The target is a helix-turn-helix domain-containing protein from Corynebacterium.

Target sequence: MTTYYMTKDVADIFGIQVSDVAYWCRAGHLKAMPRTSPGQPWRIPKSEVERLAEEGLPPSRRTLERP

Starting antibody Fv, with its heavy chain (HC) and light chain (LC) each numbered sequentially: VH: EVQLQESGPGLAKPSQTLSLTCSVTGSSITSYLWNWIRKFPGNKLEYMGYINYDGSTYYNPSLKSQISITRDTSKNHYYLQLNSVTTEDTATYYCARGPPGSGPFQVWGTGTTVTVSS VL: DIVLTQSPASLPVSLGQRATISCRASKSVDYYDLNFLHWYQQKPGQPPKPLIYLASLLASGVPARFSGSGSGTDFTLNIHPVEEEDAATYYCQHAMQTLVTFGGGTKLEIK

Every structure and every effect on binding here is a computational prediction, not a measurement.

Round 1 makes LC Y31F, LC Y53D and LC L57D, and the variant is predicted to bind much worse. It cannot be placed reliably on the target, so only the old contacts offer clues. LC Y31 lies against target D12 and I13, LC Y53 against A53 and E54, and LC L57 against E50. Both new aspartates would face glutamates, making charge repulsion a plausible cause. The starting sequence remains the working design.

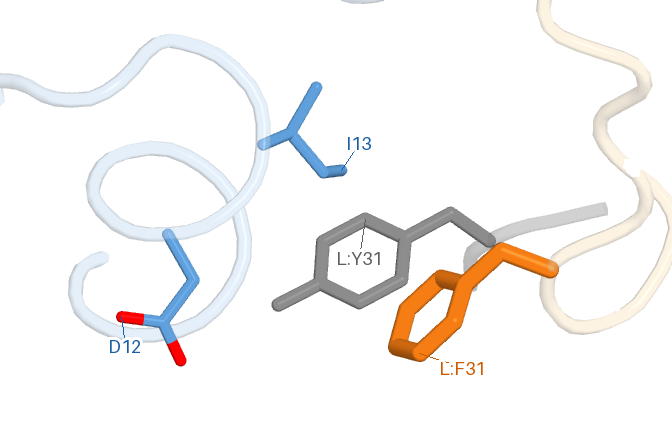
LC Y31F, laid onto the earlier design's pose near target D12 and I13, with the old side chain gray, the new one orange and target residues blue. Throughout, dashed lines are the polar contacts of just the one model drawn; only those that persist from model to model count as bonds in the text.

Round 2 combines HC Y53V, LC D33S and LC L57V, which is predicted to weaken binding greatly. Again no dependable pose emerges. Valine cannot supply the hydrogen bond from HC Y53 to target D20, serine cannot keep the salt bridge from LC D33 to K46, and a shorter LC 57 may fall short of E50. Their separate effects are unknown.

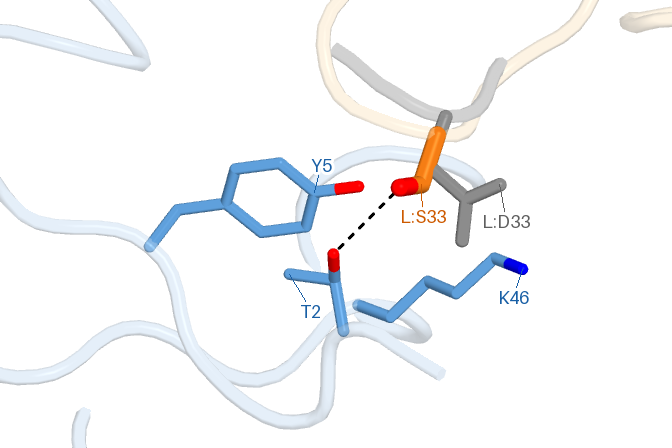
LC D33S with target T2, Y5 and K46.

With HC Y53A alone, round 3 is predicted to bind about as well as the working design. This CDR-H2 position loses its hydrogen bond to target D20, and LC S60 loses one to E54. The D20 bond seems dispensable, which points toward the LC replacements in round 2. The alanine is not kept.

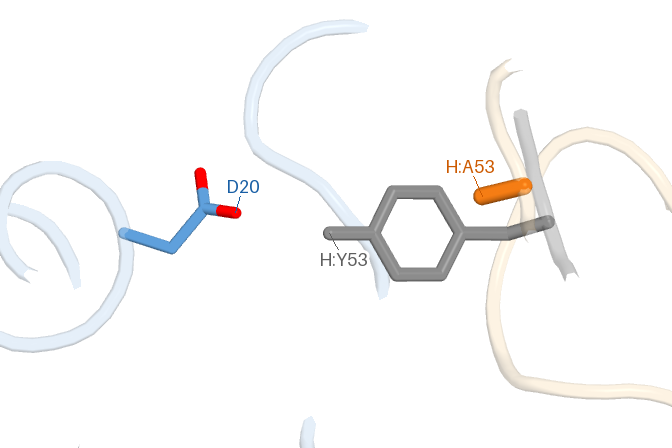
HC Y53A with target D20.

HC Y32R, LC Y32R and LC L34Y make round 4 a far poorer predicted binder. Its pose is too uncertain to read. In the working design, HC Y32 touches target L57, while in CDR-L1, LC Y32 covers Y5, D9, D12 and I13 and LC L34 meets Y5 and K46. Changing those neighbors together may spoil the loop's fit.

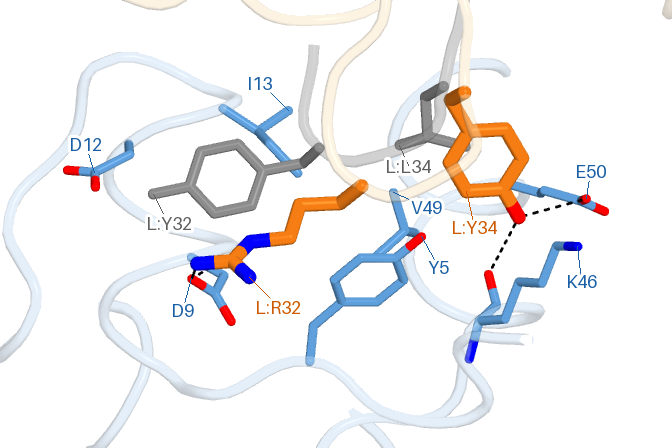
LC Y32R and LC L34Y with target Y5, D9, D12, I13 and K46.

The round 5 replacement, LC A59V, is predicted to boost binding. Both alanine and valine only graze target E54 from CDR-L2. Elsewhere, LC Q97 gains contact with G15, while HC contacts with T63, L57 and E55 are lost. These changes do not clearly explain the gain. LC V59 joins the working design.

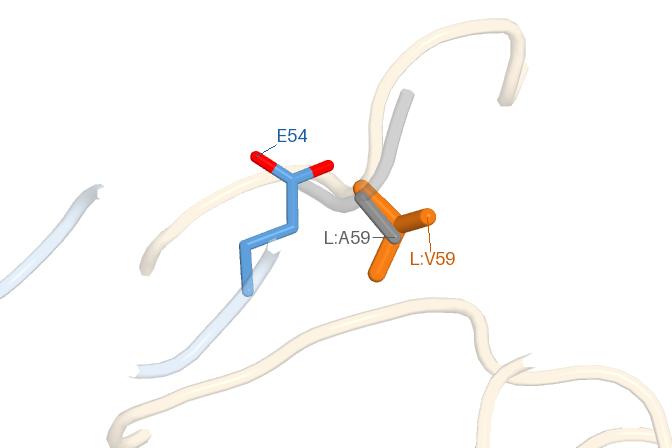
LC A59V with target E54.

Round 6 tries LC D33E, which is expected to reduce affinity. The aspartate rests against target T2, hydrogen-bonds to its backbone and forms a salt bridge with K46. Glutamate retains only the bond from its own backbone to K46. Since the charge is unchanged, the extra methylene probably puts the carboxylate out of position.

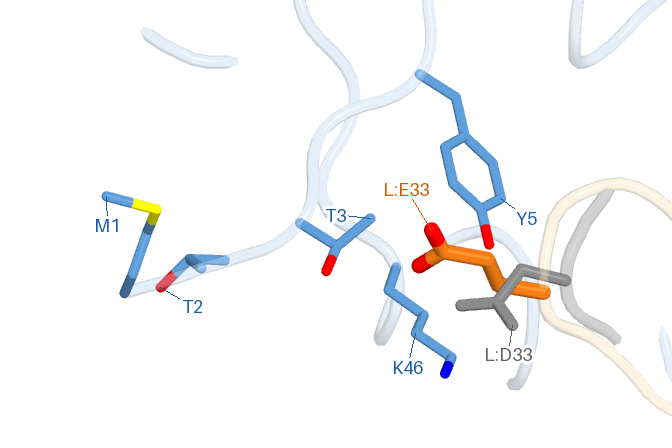
LC D33E with target T2 and K46.

In round 7, HC I29V, HC Q106K and LC Y31F together are predicted to strengthen binding. HC Q106 in CDR-H3 hydrogen-bonds to the backbone of target E54, whereas lysine lies along that glutamate and forms a salt bridge. LC F31 gives up a hydrogen bond to D12 but stays against D12 and I13. HC 29 makes no lasting contact either way. The charge pair is an attractive explanation, though it is not tested alone. All three replacements are carried forward.

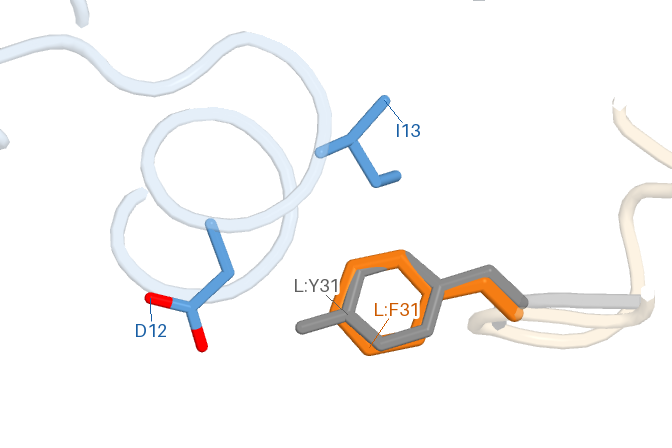
LC Y31F with target D12 and I13.

Round 8, with HC G101F, LC Y53N and LC S60N, is predicted to bind much worse. HC F101 gains contact with target F14 and G15, but both asparagines merely brush E54. The framework residue LC Y53 had covered A53 and E54 and bonded to E50 and E54, and LC S60 had also bonded to E54. The HC K106 salt bridge disappears too, so a loosened hold on E54 likely outweighs the new packing.

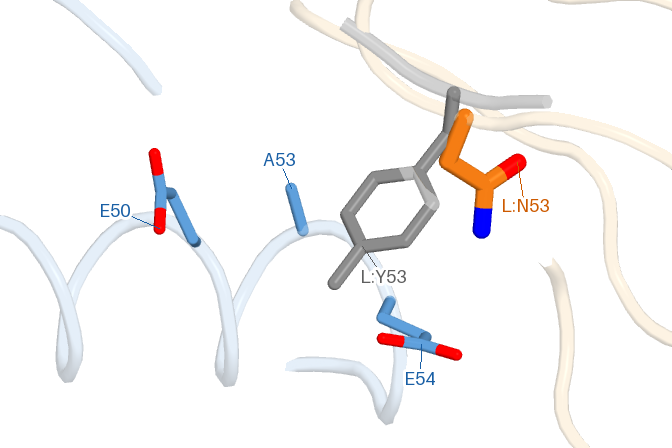
LC Y53N with target E50, A53 and E54.

HC Y32H, LC Y32K and LC Y53N are predicted to diminish binding in round 9. The pose shifts, and HC H32 reaches target P59. LC K32 forms a salt bridge with D9 and contacts T3, Y4 and Y5, but leaves D12 and I13. LC N53 again makes only glancing contact. The new charge pair apparently cannot make up for the lost aromatic surfaces.

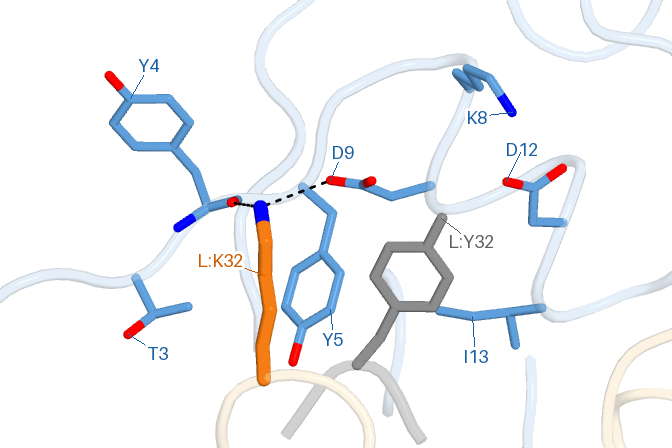
LC Y32K with target T3, Y4, Y5, D9, D12 and I13.

Round 10 tests LC Y32R alone and yields a poorer predicted binder. Arginine touches target Y5 and pairs with D9, but loses the tyrosine's hydrogen bonds to Y5 and D12 and its packing against D12 and I13. Next door, LC D33 loses its hydrogen bonds to T2. Although the patch is acidic, it seems to suit a broad ring with a hydroxyl better than a flexible cation.

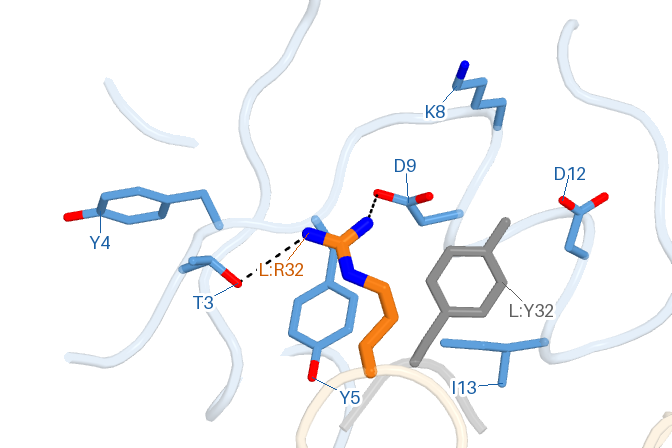
LC Y32R with target Y5, D9, D12 and I13.

For round 11, HC P104L, LC Y32H and LC D33G are expected to reduce affinity. HC L104 gains contact with target E54. However, the smaller ring of LC H32 holds only Y5, and LC G33 has no side chain to engage T2 or K46. The CDR-L1 losses are the likelier cause, in line with rounds 6 and 10.

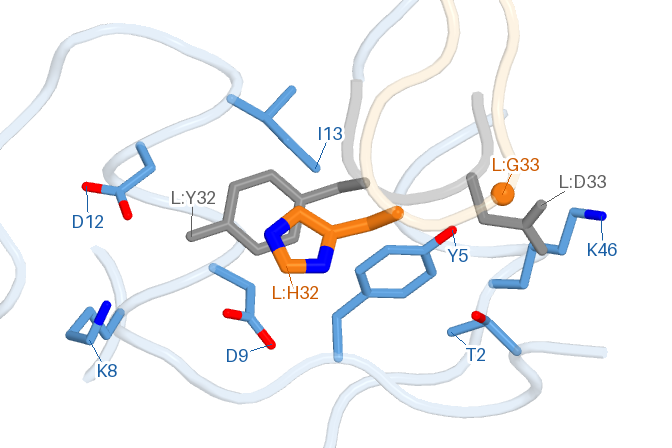
LC Y32H and LC D33G with target T2, Y5, D9, D12, I13 and K46.

Round 12 brings HC P99I, HC P104L and LC Y53F, a combination expected to enhance affinity. The two CDR-H3 prolines hardly reach the target, whereas HC I99 sits against A53, E54 and G56 and HC L104 against E54. HC S102 moves its hydrogen bond from the backbone of I13 to that of A53. LC F53 loses the tyrosine's hydrogen bonds but still covers A53 and E54, suggesting that the ring matters more than the hydroxyl. Fuller nonpolar packing here may explain the gain, and all three replacements enter the working design.

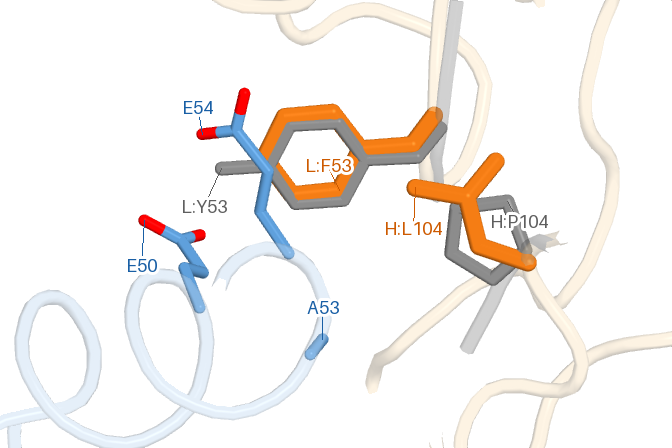
LC Y53F and HC P104L with target E50, A53 and E54.

HC P100E, in round 13, leaves predicted binding essentially unchanged. Glutamate lies against target L57 as proline does, so this contact does not appear to need the proline ring. The working design keeps proline.

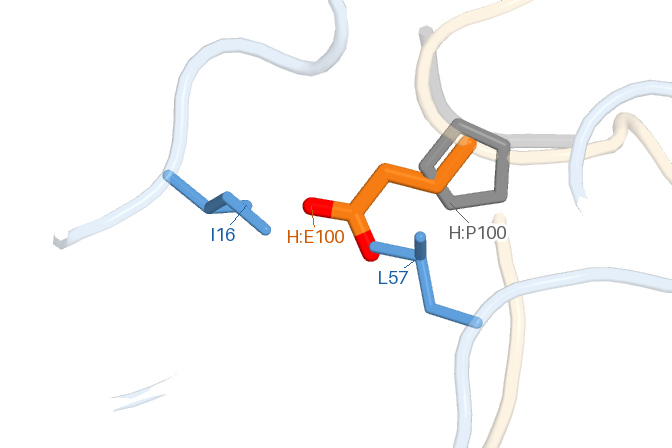
HC P100E with target I16 and L57.

Round 14 makes HC Y32L and is also predicted to bind about the same. By now this CDR-H1 tyrosine only skims target E55 and G56, and leucine has no consistent contact, so there is probably little to lose. The tyrosine stays.

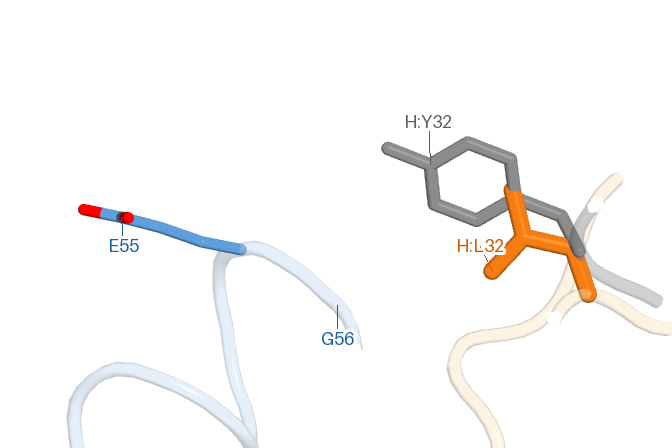
HC Y32L with target E55 and G56.

LC Y32F, LC D33H and LC F53I in round 15 are predicted to weaken binding sharply. LC F32 still covers target D9, D12 and I13 but loses the hydrogen bond to D12 and the packing against Y5. LC H33 touches T2 without bonding to it or to K46, and LC I53 keeps E54 but loses A53. Both main contact patches are eroded, and no single replacement can be blamed.

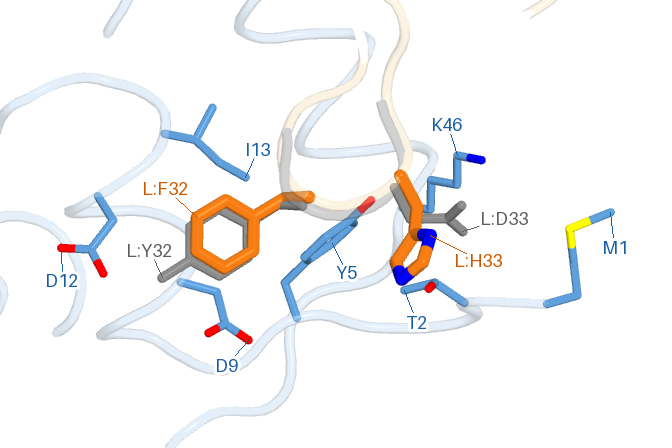
LC Y32F and LC D33H with target T2, Y5, D9, D12, I13 and K46.

Round 16 introduces LC Y32G, LC D33G and LC L57G, giving a much poorer predicted binder. The backbone bond from LC 32 to target Y5 survives, but the side-chain contacts with T2, D9, D12, I13 and K46 vanish, and LC 57 lets go of E50. The backbone alone seems insufficient, and glycines may also make CDR-L1 more flexible.

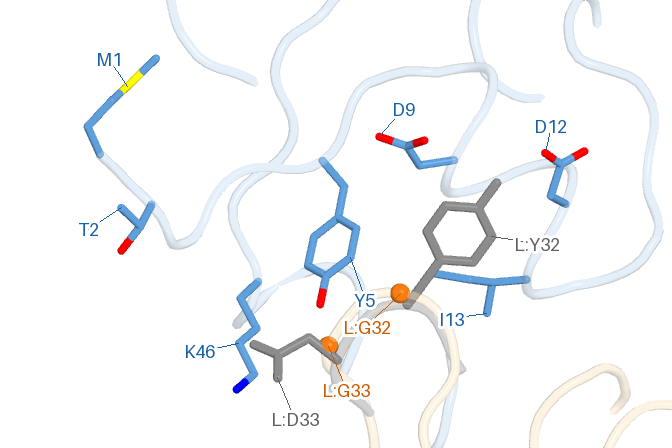
LC Y32G and LC D33G with target T2, Y5, D9, D12, I13 and K46.

With HC S102G, LC L54D and LC L57R, round 17 is predicted to bind far worse. HC G102 loses the serine's hydrogen bond to target A53. LC L54 had rested against E50 and A53, and aspartate instead puts a negative charge beside E50. LC R57 does form a salt bridge with E50, but the pose shifts and LC Y32 loses its backbone bond to Y5. Repulsion and lost packing plausibly outweigh the new pair.

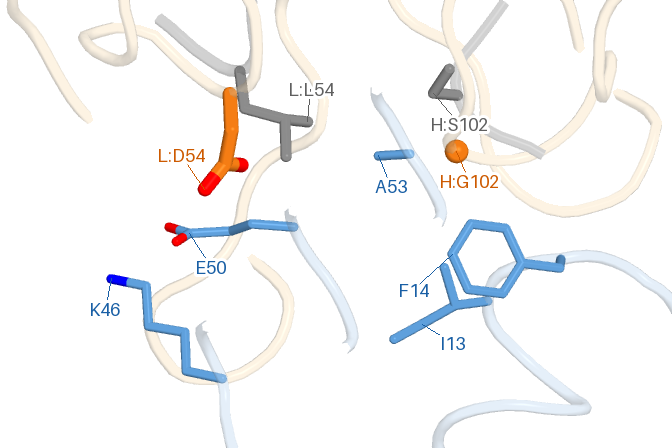
HC S102G and LC L54D with target I13, F14, E50 and A53.

The best design overall is that of round 12, which is predicted to bind far better than the start and has a confidently modelled interface. It carries HC I29V, HC P99I, HC P104L, HC Q106K, LC Y31F, LC Y53F and LC A59V.

Final sequence: VH: EVQLQESGPGLAKPSQTLSLTCSVTGSSVTSYLWNWIRKFPGNKLEYMGYINYDGSTYYNPSLKSQISITRDTSKNHYYLQLNSVTTEDTATYYCARGIPGSGLFKVWGTGTTVTVSS VL: DIVLTQSPASLPVSLGQRATISCRASKSVDFYDLNFLHWYQQKPGQPPKPLIFLASLLVSGVPARFSGSGSGTDFTLNIHPVEEEDAATYYCQHAMQTLVTFGGGTKLEIK

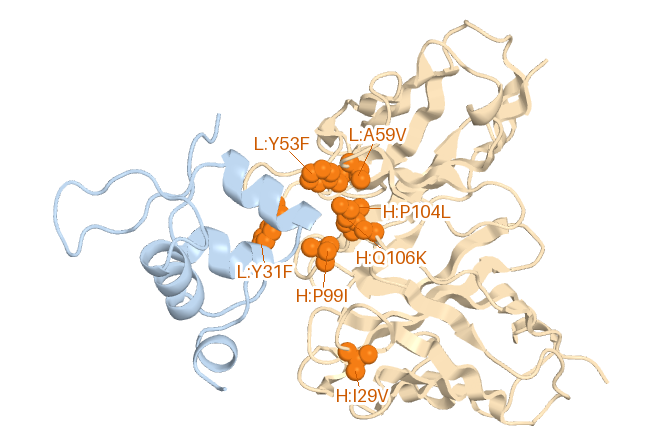
The whole final complex, with the target pale blue, the binder pale orange and side chains that differ from the start as orange spheres.

The predictions favor a binder that holds two patches of this target. On the first, CDR-L1 needs tyrosine at LC 32 to span target Y5, D9, D12 and I13, and aspartate at LC 33 to engage T2 and K46. Single replacements support both choices. LC F31 and LC L34 add nonpolar contact with I13.

On the second patch, around target E50, A53 and E54, the predictions favor nonpolar side chains with well-placed polar partners, although this evidence comes from combined replacements. The best design has an aromatic ring at LC 53, leucines at LC 54 and LC 57, and isoleucine and leucine at HC 99 and HC 104. HC K106 and LC S60 bond to E54, and HC S102 to the backbone of A53. Valine is favored at LC 59 for unclear reasons, while HC 32, HC 53 and HC 100 each tolerate the single replacement tried.

The predictions argue against acidic residues facing target E50 or E54, loss of the ring at LC 53, a longer or uncharged side chain at LC 33, and trading the broad contact of LC Y32 for a salt bridge.